The chemical problem at this site on SecB, the protein-export chaperone from Betaproteobacteria, was its mixed surface. A strand rich in threonine and glutamine lay beside helices bearing both greasy and charged side chains, and a binder had to cover the nonpolar parts without leaving polar groups stripped of water and unpaired.

The target sequence: MSDQQAVFSIEKIYVRDFSVEVPHAPQIYLEREAPAISVQIQTTATDVSEGVFEVVVTVTVTAKKEEKVFFLVEAAQAGIFQIKNVPEQEMEPVLAVGCPNILFPYVRETISDAVNRAGFPPVILAPVNFEALYQQRATEQAAATNAAPTSLQ

The starting 68-residue minibinder: GLRRTVARGLAELEALAARPEPPLVRPFIIDYDMTDGEPRVIFSQYMKTPADFAAAIRELRDWLEANQ

Co-folded model of the target and the binder:
């Protein structure tokens, strides 16, 4: 049998897509009250070639008060990873937990810097426990599989 | 918001699935972090086959319909 060792290497880390918008400049800078912050995170992993994956963590930050947007920042933080000679059952957690954990500090800094460059106090992304989120989805999928079918609305 | 993020995820999967040679999208995870709540997973799929794409697209469409 082959004696190939598992390979995990980071080939490149880069910002795949990036936007900063302050749609109500300059009047918005006269507002005295702080906006509410909302954050959405999306992760994907796509095959580039055999054993080579692009993993992207996309973060969207919207700051608004009532109907008025203070700023909108979006960053897609990407990395190219070589993952070879890894058992298939371990591939999903590597791509869903390991790689996002590596990328997240980069996107945290990109977001913080962007908000500050837009003239607002920096938004520091809270830590994300990607392992816990991965386990949560696995638990919800197991419960759904064991549950009786429910009628659609 | 969350619904917008899910809709973007669905559109992305539909575009990938429509390619002549769709790539594998191993995990496709849509989750969010709330200021006053626990982060939670909205959708997670480990996709290896074209059937996995179809299942993921159906699930996201059903979610959007249920969460208007």
């Amino acid at each position: 049998m082959s004696d190939q060792q598992a390979v995990f290497s980071i080939e490149k880390i880069y910002v795949r897509d990036f936007s900063v918008e302050v749609p109500h400049a300059p009047q918005i800078y006269l507002e005295r009250e702080a906006p509410a912050i909302s954050v959405q995170i999306q992760t994907t992993a796509t095959d580039v070639s055999e054993g080579v994956f692009e993993v992207v963590v996309t973060v969207t930050v919207t700051a608004k008060k009532e109907e008025k947007v203070f700023f909108l920042v979006e960053a897609a933080q990407a990395g190219i990873f070589q993952i070879k000679n890894v058992p298939e059952q371990e591939m999903e957690p590597v791509l869903a937990v390991g790689c996002p954990n590596i990328l997240f500090p980069y996107v945290r800094e990109t977001i913080s810097d962007a908000v500050n460059r837009a003239g607002f106090p920096p938004v520091i992304l809270a830590p994300v426990n990607f392992e816990a989120l991965y386990q949560q989805r696995a638990t919800e999928q197991a419960a759904a599989t064991n549950a009786a079918p429910t009628s659609l609305q | 918001g969350l619904r917008r993020t899910v809709a973007r995820g669905l559109a992305e999967l539909e575009a990938l699935a429509a390619r002549p040679e769709p790539p594998l999208v191993r995990p496709f995870i849509i989750d969010y972090d709330m200021t006053d709540g626990e982060p939670r997973v909205i959708f997670s799929q480990y996709m290896k086959t074209p059937a996995d794409f179809a299942a993921a697209i159906r699930e996201l469409r059903d979610w959007l319909e249920a969460n208007q």

All structures and changes in binding here were computed, not measured. Each step began from the current lead, the best design up to then. Residues belong to the binder unless marked as SecB's.

## Step 1: Pro23 and Arg40

Phenylalanine in place of Pro23, with tyrosine in place of Arg40, registered as making little difference to predicted affinity. Loop position 23 traded contact with SecB's Thr46 for its Asp47, and position 40 had no steady partner either way. Arg8 gained a hydrogen bond to SecB's Thr60, but the starting design remained the lead.

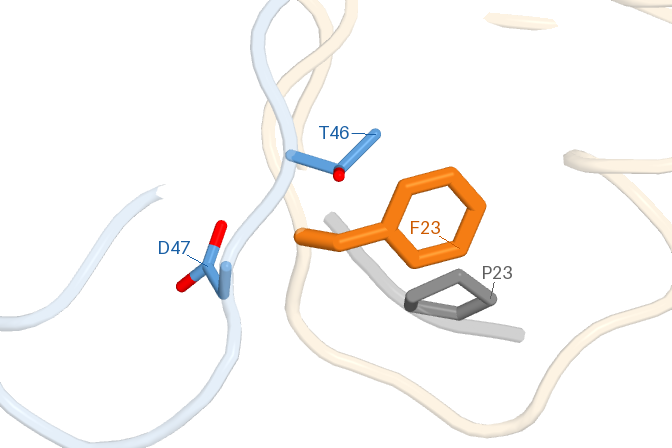
Phenylalanine (orange) in place of Pro23 (gray), with SecB's Thr46 and Asp47 in blue. Here and below, any dashes link polar atoms that lie close in one sampled model; the text follows the consensus of the predictions, so the two can differ.

## Step 2: Arg8

The variant with proline in place of Arg8 was predicted to bind less tightly than the current lead. The arginine had formed a salt bridge from the first helix to SecB's Glu74, and the variant could not be placed reliably. Proline probably both cost that pairing and disturbed the helix.

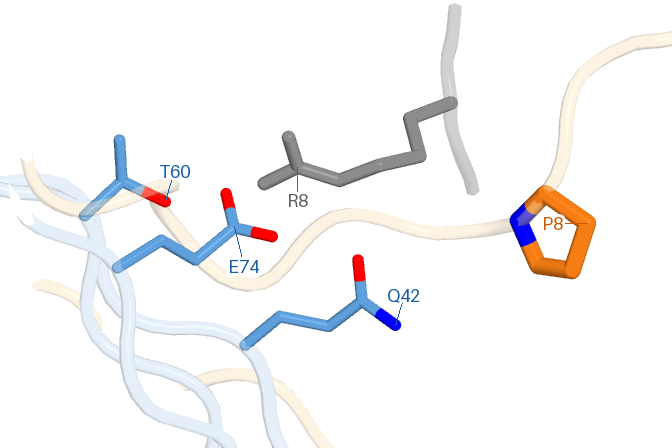
Proline in place of Arg8, overlaid on the earlier pose, near SecB's Gln42, Thr60 and Glu74.

## Step 3: Asp33

With glutamate in place of Asp33, predicted binding weakened. The aspartate had only grazed SecB's Val39, and the variant gave no trustworthy pose. The contacts did not explain why one extra methylene mattered.

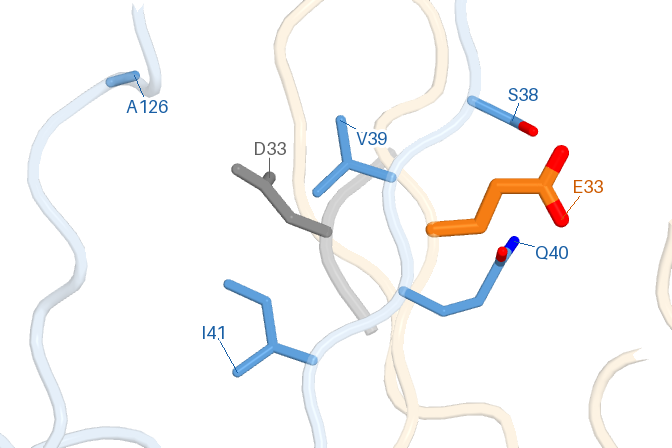
Glutamate in place of Asp33, near SecB's Ser38, Val39 and Gln40.

## Step 4: Asp31 and Tyr46

Tryptophan in place of Asp31 and arginine in place of Tyr46 produced about the same computed binding. The tryptophan lay against SecB's Gln42 and hydrogen-bonded to it, while position 46 exchanged a hydrogen bond to SecB's Glu88 for a salt bridge to its Glu92. Gains and losses may have cancelled, and neither swap was kept.

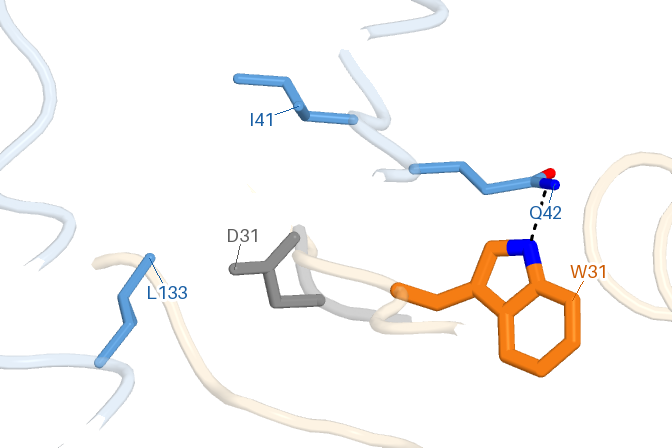
Tryptophan in place of Asp31, near SecB's Ile41, Gln42 and Leu133.

## Step 5: Gly9 and Met34

Carrying alanine in place of Gly9 and leucine in place of Met34, the binder outperformed the current lead in predicted binding. The loop methionine had found no steady partner, whereas leucine settled against SecB's Ile37 and Val39, a natural hydrophobic match. Alanine, like glycine, only skimmed SecB's Gln42, but may have steadied the helix. Either could have helped, and both were kept.

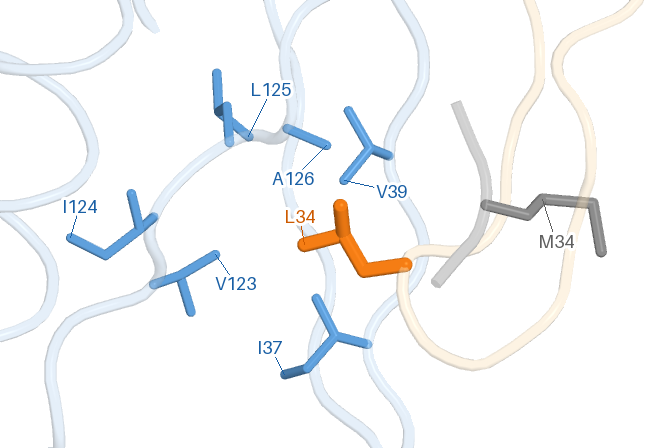
Leucine in place of Met34, with the old binder overlaid on the new pose, near SecB's Ile37 and Val39.

## Step 6: Leu24 and Phe28

Isoleucine in place of Leu24, with glutamine in place of Phe28, registered as a large predicted gain in affinity. Position 24 kept its backbone pairing and packing with SecB's Asp47. Position 28, on the first strand, gave up contact with SecB's Leu133 but added a hydrogen bond to its Thr43, already its backbone partner, so a polar side chain may have suited that spot. Arg8 also gained a salt bridge to SecB's Asp17. Both swaps went forward, their contributions unresolved.

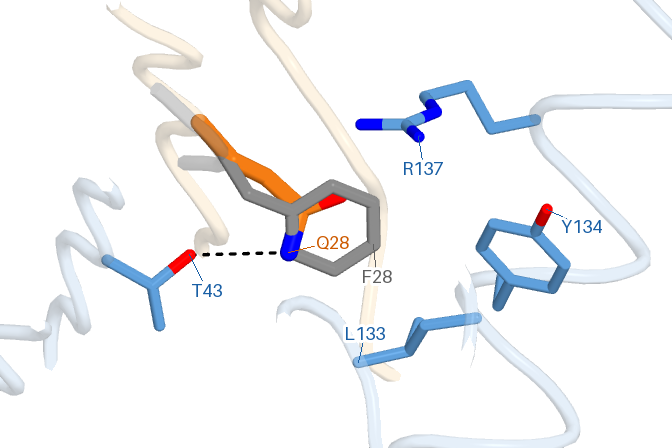
Glutamine in place of Phe28, near SecB's Thr43 and Leu133.

## Step 7: Ile30 and Ser44

The variant with leucine in place of Ile30 and valine in place of Ser44 was predicted to bind far less tightly, and had no reliable pose. Ile30 had paired with SecB's Ile41 and nestled against both it and SecB's Leu133, while Ser44 had hydrogen-bonded to SecB's Arg137. Leucine favors strands less than isoleucine and valine lacks a hydroxyl, so either might have been responsible.

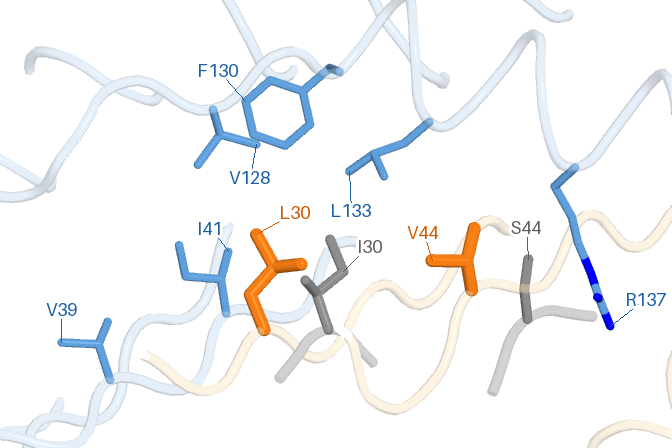
Leucine in place of Ile30 and valine in place of Ser44, near SecB's Ile41, Leu133 and Arg137.

## Step 8: Leu2 and Arg26

With phenylalanine in place of Leu2 and lysine in place of Arg26, modelled binding weakened sharply. Leu2 had rested on SecB's Gln40, and Arg26 had formed salt bridges with SecB's Asp47 and Glu92 while lying against its Leu95. Preserving the charge did not protect this pair, though without a dependable pose the cause stayed unclear.

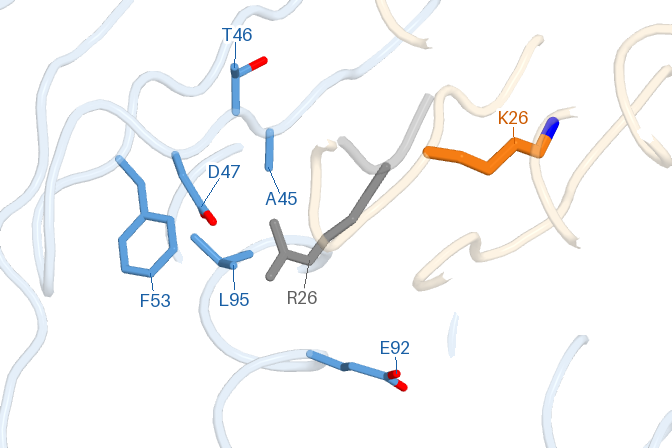
Lysine in place of Arg26, near SecB's Asp47, Glu92 and Leu95.

## Step 9: Ala9 and Arg26

Serine in place of Ala9 and tryptophan in place of Arg26 produced much weaker predicted binding. Tryptophan kept the backbone pairing with SecB's Ala45 and touched its Glu92, Ala96 and Tyr134, but the arginine's salt bridges were gone. Serine still only skimmed SecB's Gln42. The indole may have been too bulky, or serine may have weakened the helix.

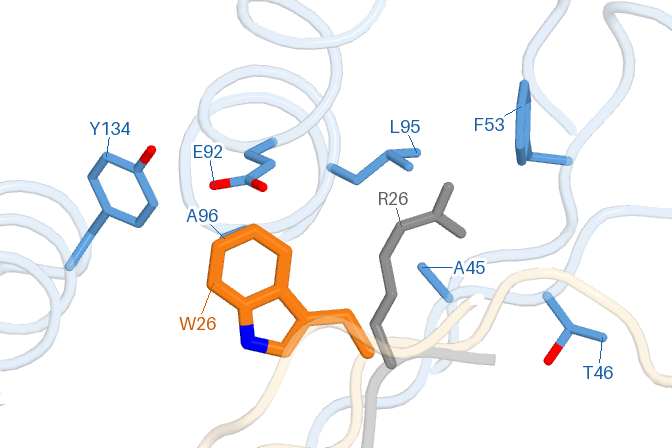
Tryptophan in place of Arg26, near SecB's Glu92, Ala96 and Tyr134.

## Step 10: Gly1 and Leu2

Carrying phenylalanine in place of Gly1 and valine in place of Leu2, the binder fell far behind the current lead in computed binding. The ring spread over SecB's Thr62, Lys64 and Val69, and valine still met its Gln40. However, the backbone hydrogen bonds to SecB's Thr62 and Gln40 disappeared, as did Arg8's bridge to SecB's Asp17. The new packing apparently failed to compensate.

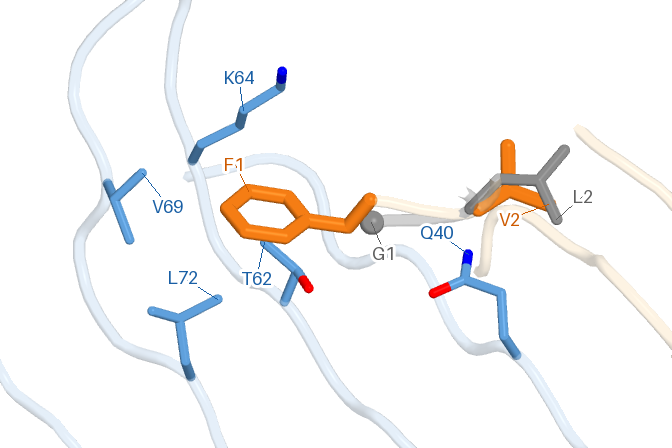
Phenylalanine in place of Gly1 and valine in place of Leu2, near SecB's Gln40, Thr62, Lys64 and Val69.

## Step 11: Thr5 and Arg26

Valine in place of Thr5, with phenylalanine in place of Arg26, registered as a predicted affinity gain. Valine kept the contact with SecB's Gln40. Phenylalanine held the backbone pairing with SecB's Ala45 and lay against its Glu92 and Ala96, and Gln28 now reached that alanine too. The salt bridges at position 26 thus seemed dispensable, and a phenyl ring may have fitted better than an indole, although the companion swaps differed. Both changes joined the lead.

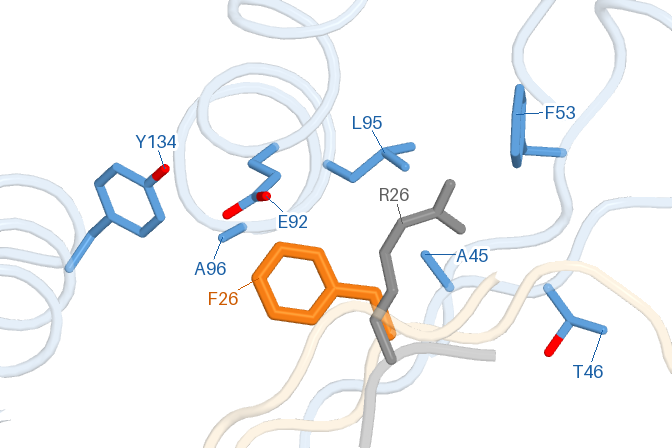
Phenylalanine in place of Arg26, near SecB's Ala45, Glu92 and Ala96.

## Step 12: Pro27

The variant with leucine in place of Pro27 was predicted to bind more tightly and became the current lead. Proline had hardly reached SecB's Thr43 and Thr44, whereas leucine leaned on its Gln42. Along the first helix, Val5, Glu12 and Leu16 gained contacts with SecB's Thr60, Thr44 and Thr46 respectively, although Gln28 lost hydrogen bonds. Removing proline may have relaxed the strand and let the helix settle.

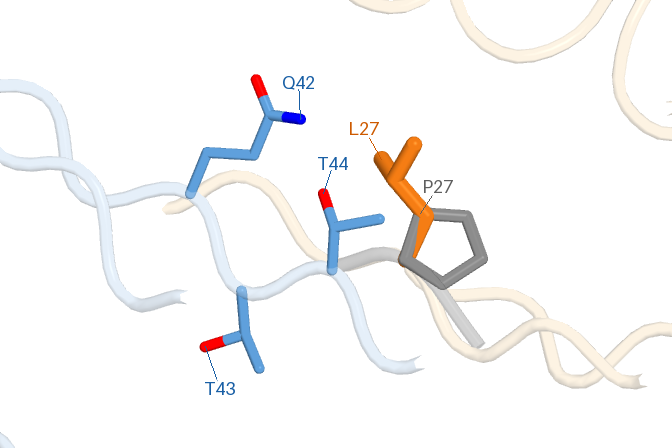
Leucine in place of Pro27, near SecB's Gln42, Thr43 and Thr44.

## Step 13: Ile29 and Leu34

With threonine in place of Ile29 and asparagine in place of Leu34, predicted binding weakened. Both positions kept their contacts, but Glu12 and Leu16 no longer rested on SecB's Thr44 and Thr46. The more polar side chains may have loosened the binder's own packing.

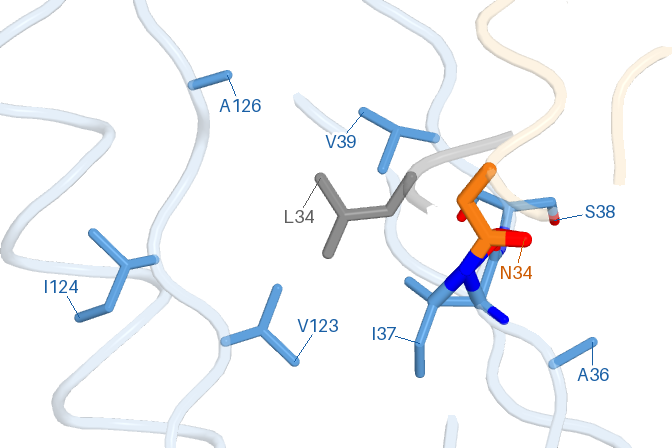
Asparagine in place of Leu34, near SecB's Ile37 and Val39.

## Step 14: Asp33 and Phe43

Tyrosine in place of both Asp33 and Phe43 produced weaker computed binding. Tyr33 lay against SecB's Ser38, and Tyr43 just brushed its Arg137. Meanwhile Glu12 lost its packing with SecB's Thr44 and Ile24 with SecB's Phe53, perhaps outweighing those additions.

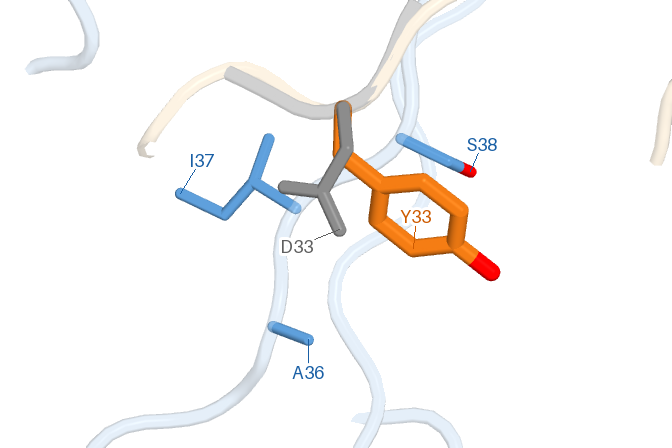
Tyrosine in place of Asp33, near SecB's Ala36, Ile37 and Ser38.

## Step 15: Ser44 and Lys48

Carrying glutamine in place of Ser44 and histidine in place of Lys48, the binder roughly matched the current lead in predicted binding. The longer glutamine hydrogen-bonded to the backbone of SecB's Tyr134, while histidine gave up the salt bridge to SecB's Glu88. These plausibly offset each other, and the lead stood.

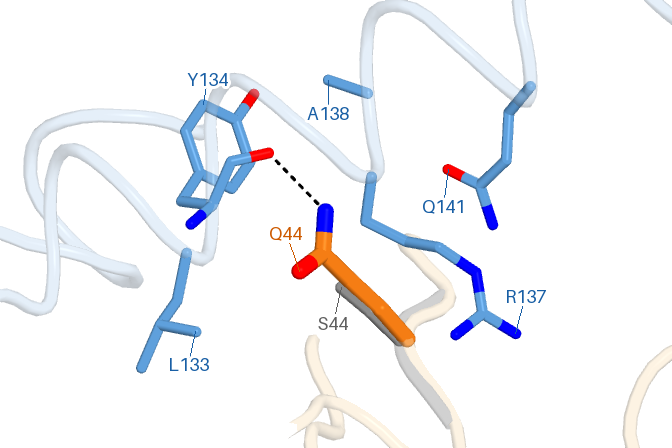
Glutamine in place of Ser44, near SecB's Tyr134, Arg137 and Gln141.

## Step 16: Val25 and Leu34

Methionine in place of Val25, with isoleucine in place of Leu34, registered as a predicted affinity loss. Isoleucine preserved the contacts with SecB's Ile37, but position 25 shifted from SecB's Thr46 to its Thr44. Glu12, Leu16 and Ile24 all lost packing along that stretch, so methionine may have crowded them, though it was not tested alone.

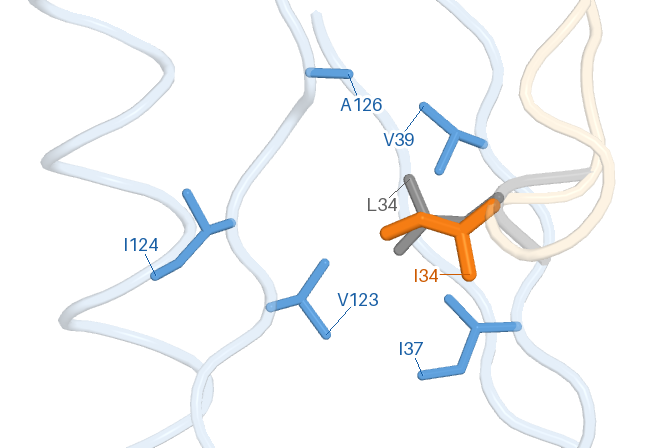
Isoleucine in place of Leu34, near SecB's Ile37 and Val39.

## Step 17: Leu2 and Arg8

The variant with tyrosine in place of Leu2 and threonine in place of Arg8 was predicted to bind far less tightly. Tyrosine still met SecB's Gln40, but the short, neutral threonine lost the salt bridge to SecB's Glu74, and Glu12 and Leu16 lost packing. Together with step 2, this suggested that Arg8 anchored the helix, although tyrosine may have shared the blame.

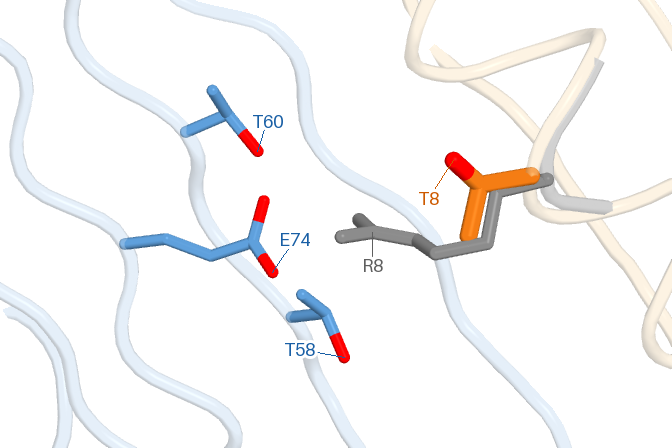
Threonine in place of Arg8, near SecB's Thr58, Thr60 and Glu74.

## What the predictions favored

The best design came from step 12 and was predicted to bind far better than the start: GLRRVVARALAELEALAARPEPPIVFLQIIDYDLTDGEPRVIFSQYMKTPADFAAAIRELRDWLEANQ

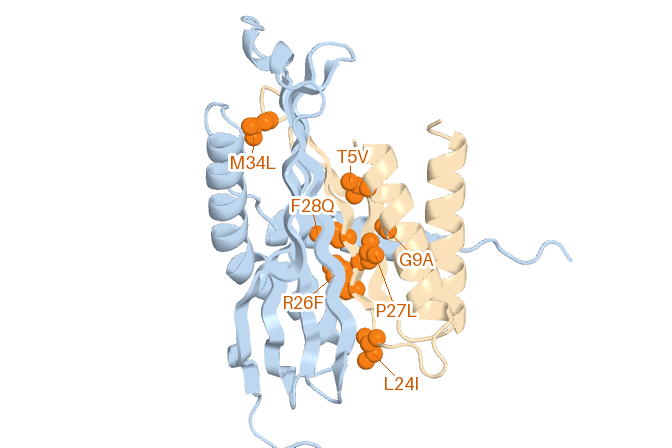
The final complex, with SecB pale blue, the binder pale orange and side chains that differ from the start as orange spheres.

The predictions favored a binder that paired its backbone, through alternate positions from 24 to 34, with SecB's strand from Asp47 back to Ile37. The preferred side chains there were mostly hydrophobic: Ile24 on SecB's Phe53, Phe26 on its Leu95 and Ala96, Ile30 on its Phe130 and Leu133, and Leu34 on its Ile37, with Gln28 a polar exception. Only leucine in place of Pro27 was shown to help on its own.

They also favored a first helix resting on SecB through Leu2, Val5, Glu12 and Leu16, with Arg8 paired to SecB's Glu74. Lys48 and Glu59 supplied complementary charges for SecB's Glu88 and Arg137. The clearest things to avoid were proline at position 8 and glutamate at 33. With less certainty, since the swaps came in pairs, the predictions also argued against replacing Leu2, Ile30 or Leu34, and against extra bulk that disturbed existing contacts.